# Nanobody design review: a Kitasatospora indigofera activator domain protein

The target is a bacterial transcriptional activator domain-containing protein from Kitasatospora indigofera.

Target sequence: MTCNDANFEHLAERGLPQGAAGVLDLEAALRLVRGKPFDGDAGAHTWAAPLVQTMNTKIVTVAHTIAFQRIQDEVLDIDAARHAISTGLDVEPAAEVLYRDWMRVEHRAGNPVALRQFIAQVRQMAAEMGFDDVQDKTEQLIQQLTTSRGTAKLR

Starting nanobody, numbered sequentially along the chain: QVQLQESGGGLVQPGGSLRLSCAASGSVSSRSVMGWYRQTPGNQRELVATISSYGTPYYADSLKGRFTISRENAENTVYLQMNSLKPEDTAIYYCKYFSWSGGPGIDTYWGQGTQVTVSS

The two are predicted to dock like this:
Amino acid sequence: MTCNDANFEHLAERGLPQGAAGVLDLEAALRLVRGKPFDGDAGAHTWAAPLVQTMNTKIVTVAHTIAFQRIQDEVLDIDAARHAISTGLDVEPAAEVLYRDWMRVEHRAGNPVALRQFIAQVRQMAAEMGFDDVQDKTEQLIQQLTTSRGTAKLR
Amino acid sequence: QVQLQESGGGLVQPGGSLRLSCAASGSVSSRSVMGWYRQTPGNQRELVATISSYGTPYYADSLKGRFTISRENAENTVYLQMNSLKPEDTAIYYCKYFSWSGGPGIDTYWGQGTQVTVSS
């Protein structure tokens, strides 16, 4: 466990229970993740694998929590939300909750091209990971976000 | 471009063990997943296990507990430790690498495959 791992856990444990008030701590925690995949210490060693898996689960939880709060903000900081989601997906590329967050961010921001691109990407990621389909929650969100206000597009 | 070099396959008796390895070279990305798929004649390739560059593993449900995937960060190498091998594990095992390089597209590369045969 590195010094950055202990600092990450401290910030995450402080920020996660505080809802909107904790977001800055959580964003600080995610900044400690940058550059770690080729560190060689924790991720490469079999004896460290359970600690790495526990840390990575917390990173995904932090990323999702940031995205959830940012999507609900009166003024959406699109880049902050994208950065958190992207960091979490680098750690766990099959985390469909983060793809759902990303689709919500792009939809709220009025970016229909980006929304379609991330719908295509989550379907491709599921296939690359060997899944039959995206999760039911993901498919339901796609249908919700690609139809207009209670009136279905016939395409 | 990414090149994959697999090794470690062979013939083993039931109950035995093998360790597969796959080294990636070329334009390797930190935004990547490496893993193993296997294929028997007449069937599609099926997932065995994957691991992200941050060390997050994923296993096919039917294989949990017997196989362990690991990834060596410094050498871009993925390993599959296969224990308690059964005849139904006989297959060609393929290394897979895929990455997303900051855009929405995913680039996928496959190794040449290595034969694993479990037979008494």

Every structure and effect here is computed, from comparisons of predicted interfaces, and none is measured.

## Contacts around target Pro93 and Glu128

The first mutant is Y54D/F98L. Binder Tyr54, in CDR2, lies against target Lys36, Pro37, Asp90 and Val91, and its backbone hydrogen-bonds to target Asn56. Binder Phe98, in CDR3, touches target Met125, Glu128 and Met129. The pair is likely a large setback, and the starting design remains the parent sequence. The mutant cannot be placed reliably on the target. Losing aromatic surface may be the cause, but the swaps cannot be judged separately here.

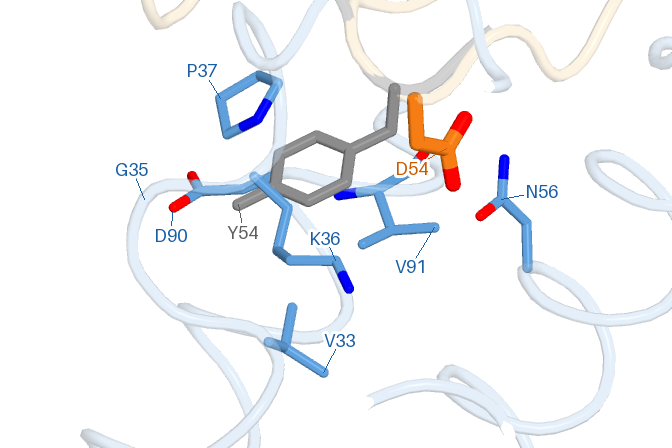
Y54D laid onto the parent's pose near target Lys36, Pro37, Asp90 and Val91, with the old side chain gray, the new one orange and target residues blue. Throughout, dashed lines are the polar contacts of just the one model drawn; the discussion ignores those that don't recur across predictions.

Next is V33L/W100F. Binder Val33, in CDR1, touches target Pro93 and Met129, while binder Trp100, in CDR3, rests on target Pro93 and Met125 and hydrogen-bonds to target Asp90. Introduced into this binder, the pair is a predicted improvement for binding, and the mutant becomes the parent sequence. Both new residues sit on target Pro93, and the Trp100 hydrogen bond is gone. Binder Arg31, Leu47 and Ile106 gain contacts with target Leu89, Met129 and Gln121, respectively, though a few others lapse. The nonpolar surfaces may fit together better, but neither swap can take the credit alone.

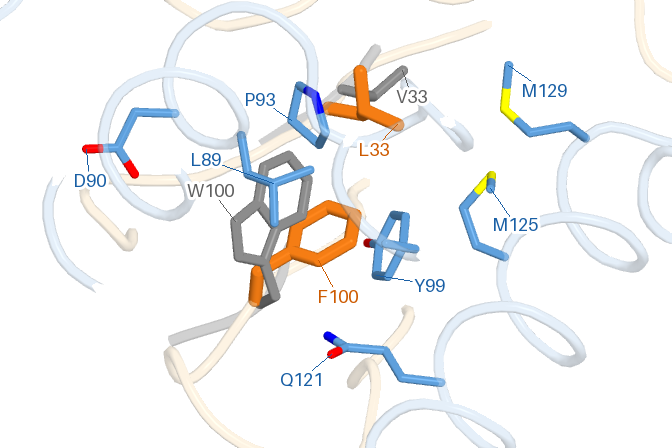
V33L and W100F with target Asp90, Pro93, Met125 and Met129.

T108S removes a methyl group from a CDR3 residue that now only grazes target Glu128. For binding to the target, the swap is predicted to be neutral, and it is not kept. Binder Ser108 hydrogen-bonds to target Glu128, and binder Tyr37 replaces Leu47 against target Met129. The new bond may add little because water competes for such polar groups.

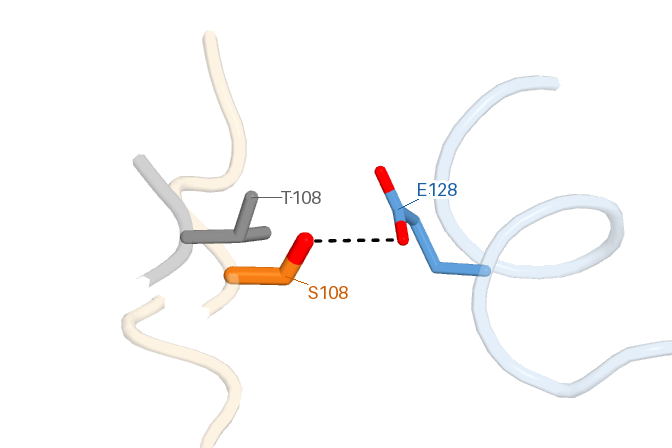
T108S beside target Glu128.

## CDR2 and CDR1 along the target's Asp90–Pro93 stretch

Y54V replaces the binder tyrosine that spans target Lys36, Pro37, Asp90 and Val91 and, in this parent, hydrogen-bonds to the target Gly35 backbone. The mutant's affinity is estimated to be far lower than that of the parent sequence, which stays. Valine touches target Gly35, Pro37 and Val91, but loses Lys36, Asp90 and the hydrogen bonds to Gly35 and Asn56. A short, branched side chain apparently cannot cover what the ring does.

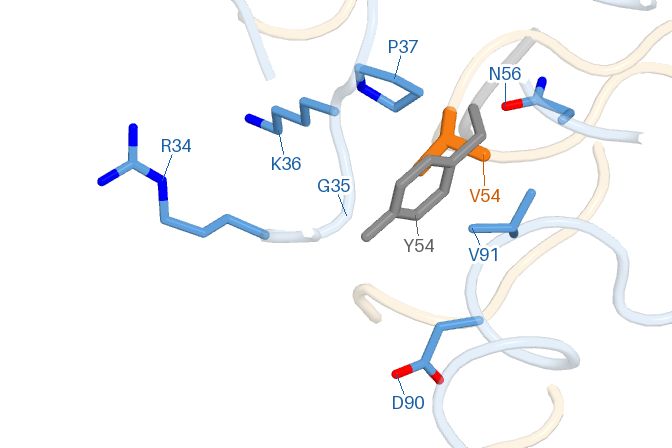
Y54V among target Gly35, Lys36, Pro37, Asn56, Asp90 and Val91.

Y54R puts a long, positive side chain in place of the same tyrosine, beside target Lys36 and Asp90. This is likely a major setback, so Tyr54 is retained. No dependable binding arrangement emerges. Although arginine could in principle pair with the aspartate, this result and the valine one suggest that the site needs tyrosine's broad ring more than length or greasiness.

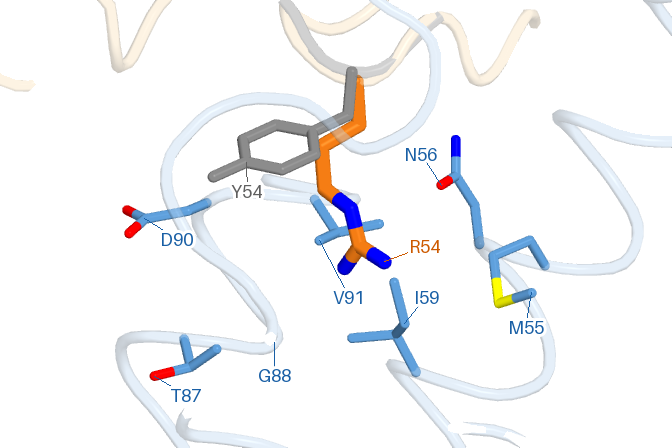
Y54R laid onto the parent's pose near target Asn56, Asp90 and Val91.

L33S makes the CDR1 residue resting on target Pro93 small and polar. In this binder, the swap is a severe predicted setback for binding and is discarded. The model no longer settles on a trustworthy complex. Valine and leucine both offer nonpolar surface to the proline ring, whereas serine probably leaves a gap and a poorly satisfied hydroxyl.

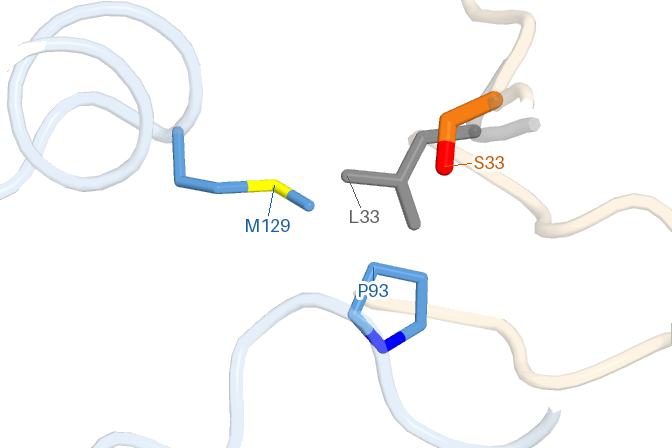
L33S with target Pro93 and Met129.

S52G strips the side chain from a CDR2 serine that touches target Pro93 and hydrogen-bonds to the target Val91 backbone. For binding, it is expected to be neutral, and the parent sequence stands. Glycine makes no lasting contact, while binder Thr56 trades its bond to the target Val91 backbone for one to target Glu92. This local polar network seems able to rearrange at little cost.

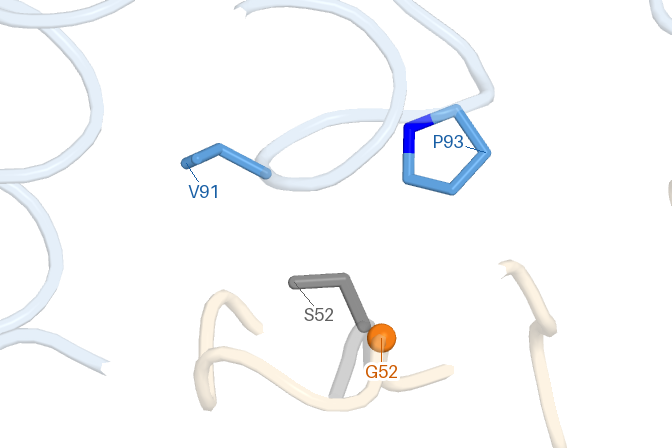
S52G next to target Val91 and Pro93.

## CDR3 against the target's Gln117–Met129 helix

G103A adds a methyl group to a CDR3 residue that just brushes target Gln121. The mutant's affinity is estimated to be higher than the parent's, and it becomes the new parent sequence. Alanine itself still hardly meets the target. Elsewhere, binder Tyr37 replaces Leu47 against target Met129, binder Lys96 regains a bond to the target Glu128 backbone, and binder Tyr54 loses its bond to target Gly35. These shifts do not clearly explain the gain. Alanine may steady the loop, since it allows fewer backbone conformations than glycine.

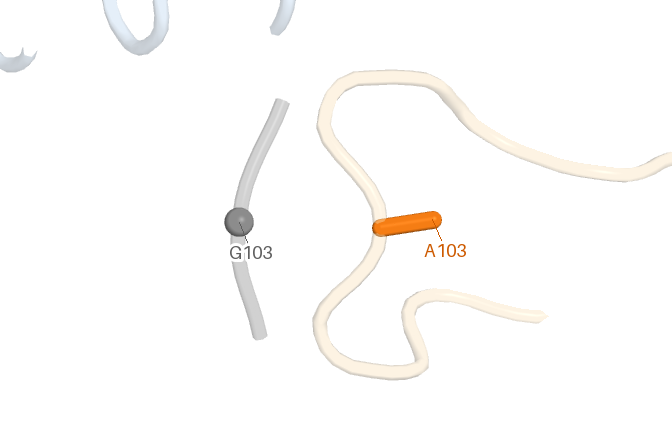
G103A, with the old binder laid onto the new pose and no target residue close enough to draw.

F100Y/G105D alters CDR3 twice. Binder Phe100 now lies on target Pro93 and Met125, and binder Gly105 skims target Gln121 and Gln124. The pair is likely a large setback and is not carried forward. The prediction yields no convincing complex. The added hydroxyl may sit badly against nonpolar residues, or the aspartate may crowd the helix or strain the loop, and either could be responsible.

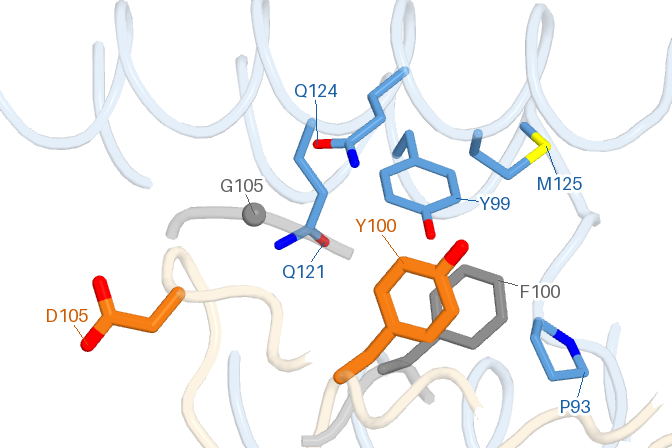
F100Y and G105D with target Pro93, Gln121, Gln124 and Met125.

F98W enlarges the binder ring that lies against target Glu128 and Met129. Introduced here, it is predicted to hurt binding badly, so Phe98 stays. With the docking uncertain, there are no new contacts to interpret. The space against the helix may suit a phenyl ring yet be too tight for an indole.

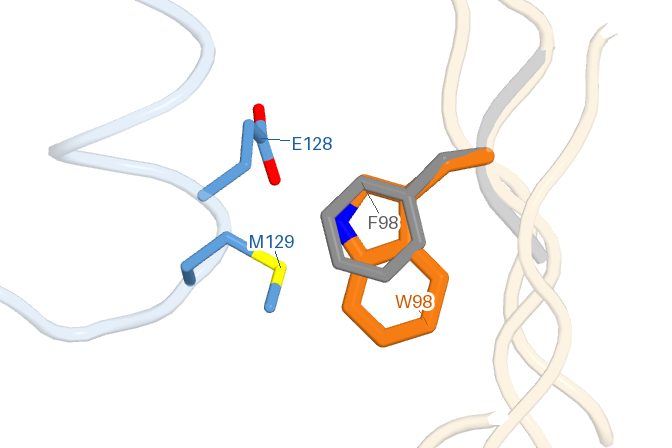
F98W against target Glu128 and Met129.

K96H replaces the lysine at the base of CDR3, which forms a salt bridge with target Glu128 and hydrogen-bonds to its backbone. For binding to the target, the swap is computed to be strongly detrimental, and it is dropped. The mutant finds no well-defined position on the target. Histidine is shorter and mostly uncharged at neutral pH, so it probably cannot reproduce the ion pair.

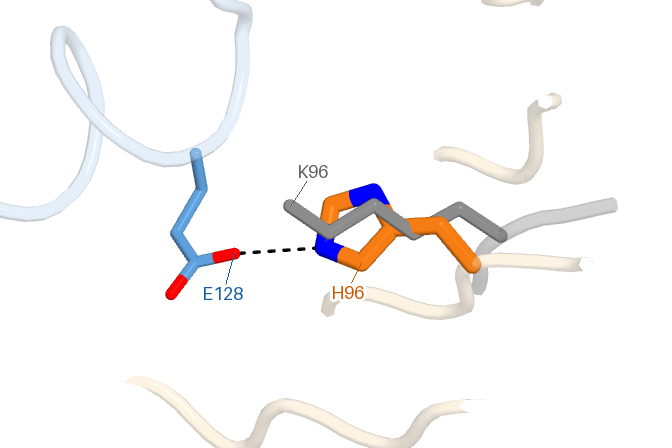
K96H near target Glu128.

I106G removes a CDR3 side chain that nestles against target Gln121, Gln124 and Met125, at a residue whose backbone also bonds to Gln124. The mutant's estimated affinity is far below that of the parent sequence, which is kept. Glycine holds no steady contact and the binder shifts. Binder Tyr37 lets go of target Glu128 and Met129, and new contacts from binder Leu33, Thr50 and Ser52 do not appear to compensate. Isoleucine probably anchors CDR3 to the helix.

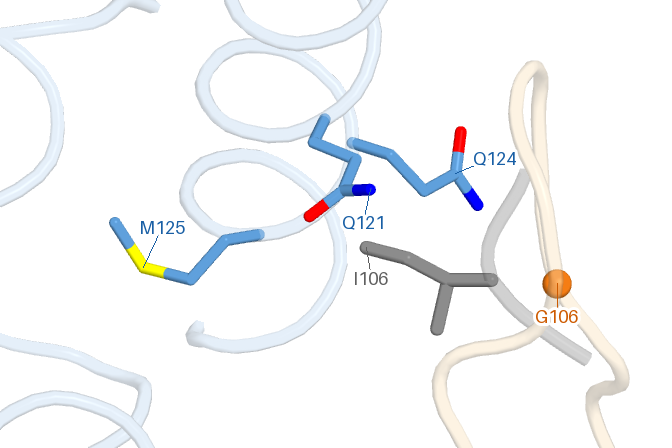
I106G with target Gln121, Gln124 and Met125.

## The CDR2 flank and neighboring loop contacts

S53T adds a methyl group to a CDR2 serine in only glancing contact with target Asp90. It is likely a wash, and the parent sequence is unchanged. Threonine brushes target Pro37 just as lightly, so this position seems to contribute little with either residue.

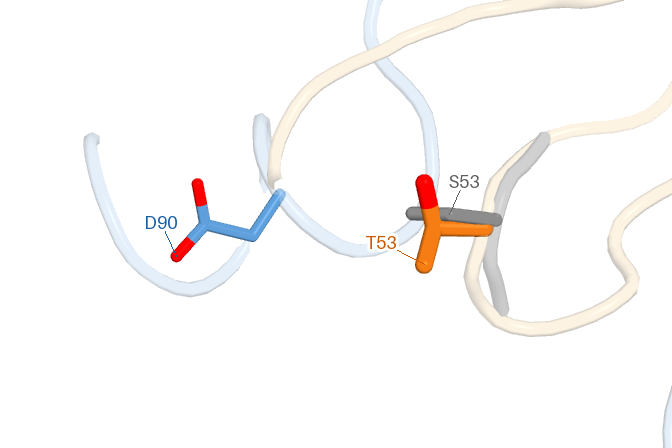
S53T beside target Asp90.

T50K/F100A changes binder Thr50, a CDR2 residue touching target Met129, and binder Phe100, which covers target Pro93 and Met125. In this binder, the pair is a large predicted setback for binding and is set aside. No credible pose is found. Lysine brings a long, charged chain toward a methionine, while alanine removes a ring from a nonpolar patch. Either could account for the result.

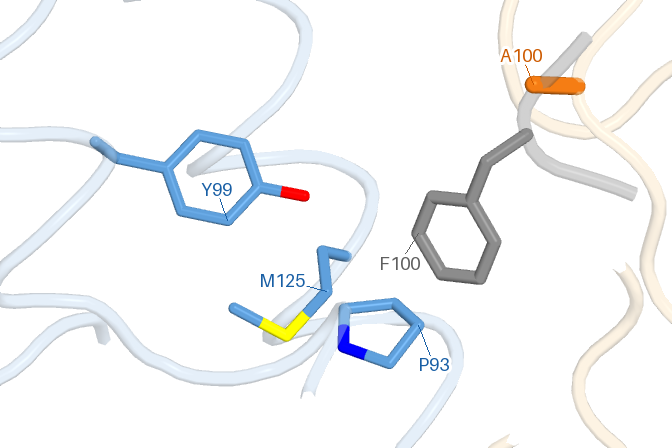
F100A laid onto the parent's pose with target Pro93, Tyr99 and Met125.

K96Y puts an aromatic residue in place of the binder lysine paired with the side chain and backbone of target Glu128. For binding, it is expected to be very detrimental, so Lys96 remains. The modelled placement is unreliable. Tyrosine can donate a hydrogen bond but, like histidine, offers a ring in place of a flexible, charged tip. Both results suggest that the salt bridge matters, although poor fit of the rings may contribute.

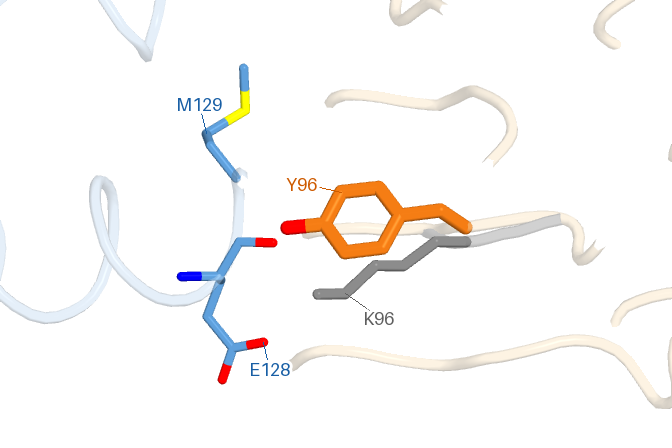
K96Y laid onto the parent's pose near target Glu128 and Met129.

P57F replaces a CDR2 proline that touches target Gln53. The mutant's affinity is estimated to be higher than the parent's, so it takes over as the parent sequence. Phenylalanine keeps that contact, extends to target Ala49 and forms a backbone hydrogen bond to target Gln53. The gain plausibly comes from covering more of this helix and from freeing a backbone NH, which proline lacks.

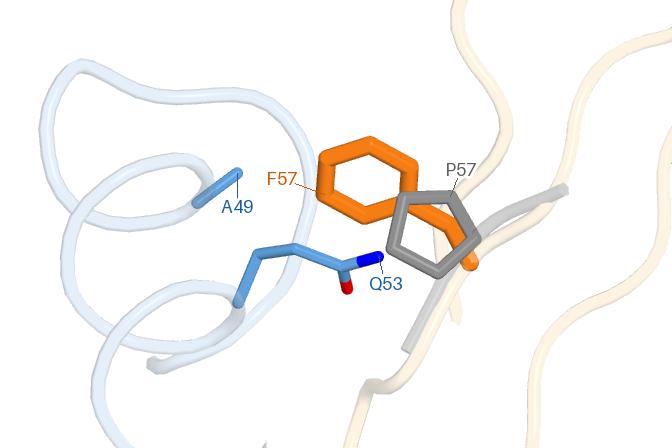
P57F against target Ala49 and Gln53.

P104A replaces the CDR3 proline resting on target Gln117. The swap is likely a wash and is not adopted. Alanine only grazes target Gln121, but binder Ala103 now reaches target Gln117 and Phe118, and the binder Gly102 backbone bonds to target Gln121. The loop tip seems to find an equivalent way to lie on the helix.

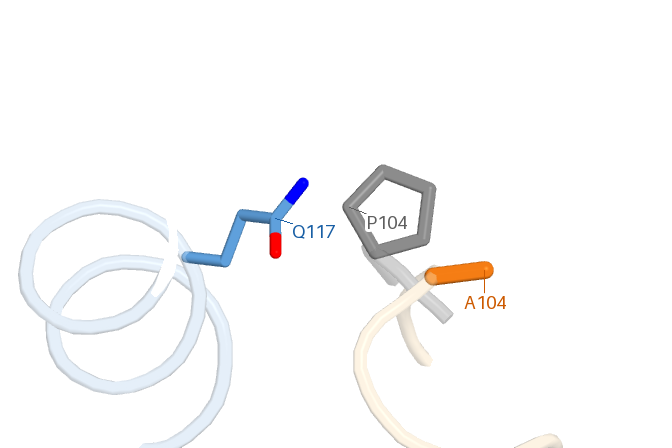
P104A near target Gln117.

L33F/F57P enlarges binder Leu33, which sits on target Pro93, and restores proline in place of binder Phe57, which contacts target Ala49 and Gln53. Together, the swaps are a large predicted setback for binding, and the parent sequence is retained. Pro57 loses target Ala49 and the backbone bond to Gln53. Phe33 touches target Pro93, Ala94 and Met129, but binder Ser52 and Thr56 lose their bonds to the target Val91 backbone. The reversion presumably gives up the earlier gain, and the bulky ring may also displace CDR2, though L33F is never tested alone.

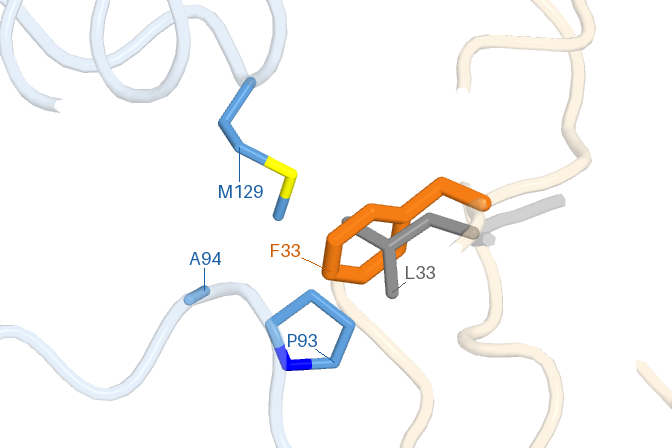
L33F with target Pro93, Ala94 and Met129.

## The interface as a whole

The best design carries V33L/P57F/W100F/G103A. Its interface is modelled with confidence, and it is predicted to bind far better than the starting nanobody.

Final sequence: QVQLQESGGGLVQPGGSLRLSCAASGSVSSRSLMGWYRQTPGNQRELVATISSYGTFYYADSLKGRFTISRENAENTVYLQMNSLKPEDTAIYYCKYFSFSGAPGIDTYWGQGTQVTVSS

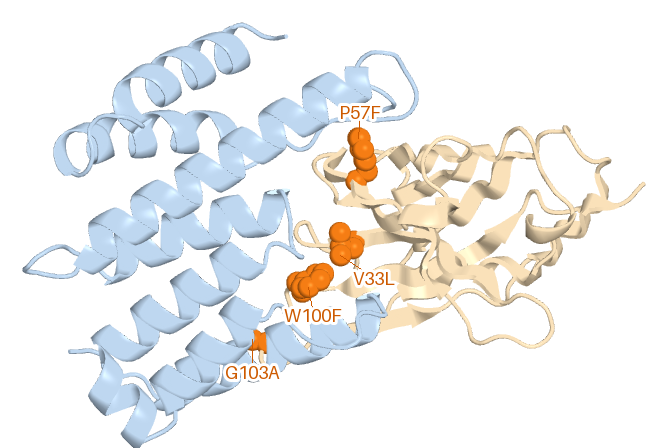
The final complex, with the target pale blue, the binder pale orange and side chains that differ from the start as orange spheres.

The predictions favor close-fitting nonpolar cover for target Pro93, Met125 and Met129. On the binder, that means a medium aliphatic residue at 33, phenylalanine at 98 and isoleucine at 106, with phenylalanine at 100 supported only in combination with Leu33. They also favor Tyr54 across target Lys36, Pro37, Asp90 and Val91, Phe57 against target Ala49 and Gln53, and alanine over glycine at binder position 103.

Among polar contacts, the best supported is binder Lys96 with target Glu128. Binder Arg31 pairs with target Asp90 in both the starting and final models, but is never varied. Binder positions 52, 53, 104 and 108 tolerate the small swaps tried, with no predicted gain.

The predictions argue against valine or arginine at binder position 54, serine at 33, tryptophan at 98, histidine or tyrosine at 96, and glycine at 106. Y54D/F98L, F100Y/G105D, T50K/F100A and L33F/F57P are also disfavored as pairs, with the separate effects of their swaps unresolved.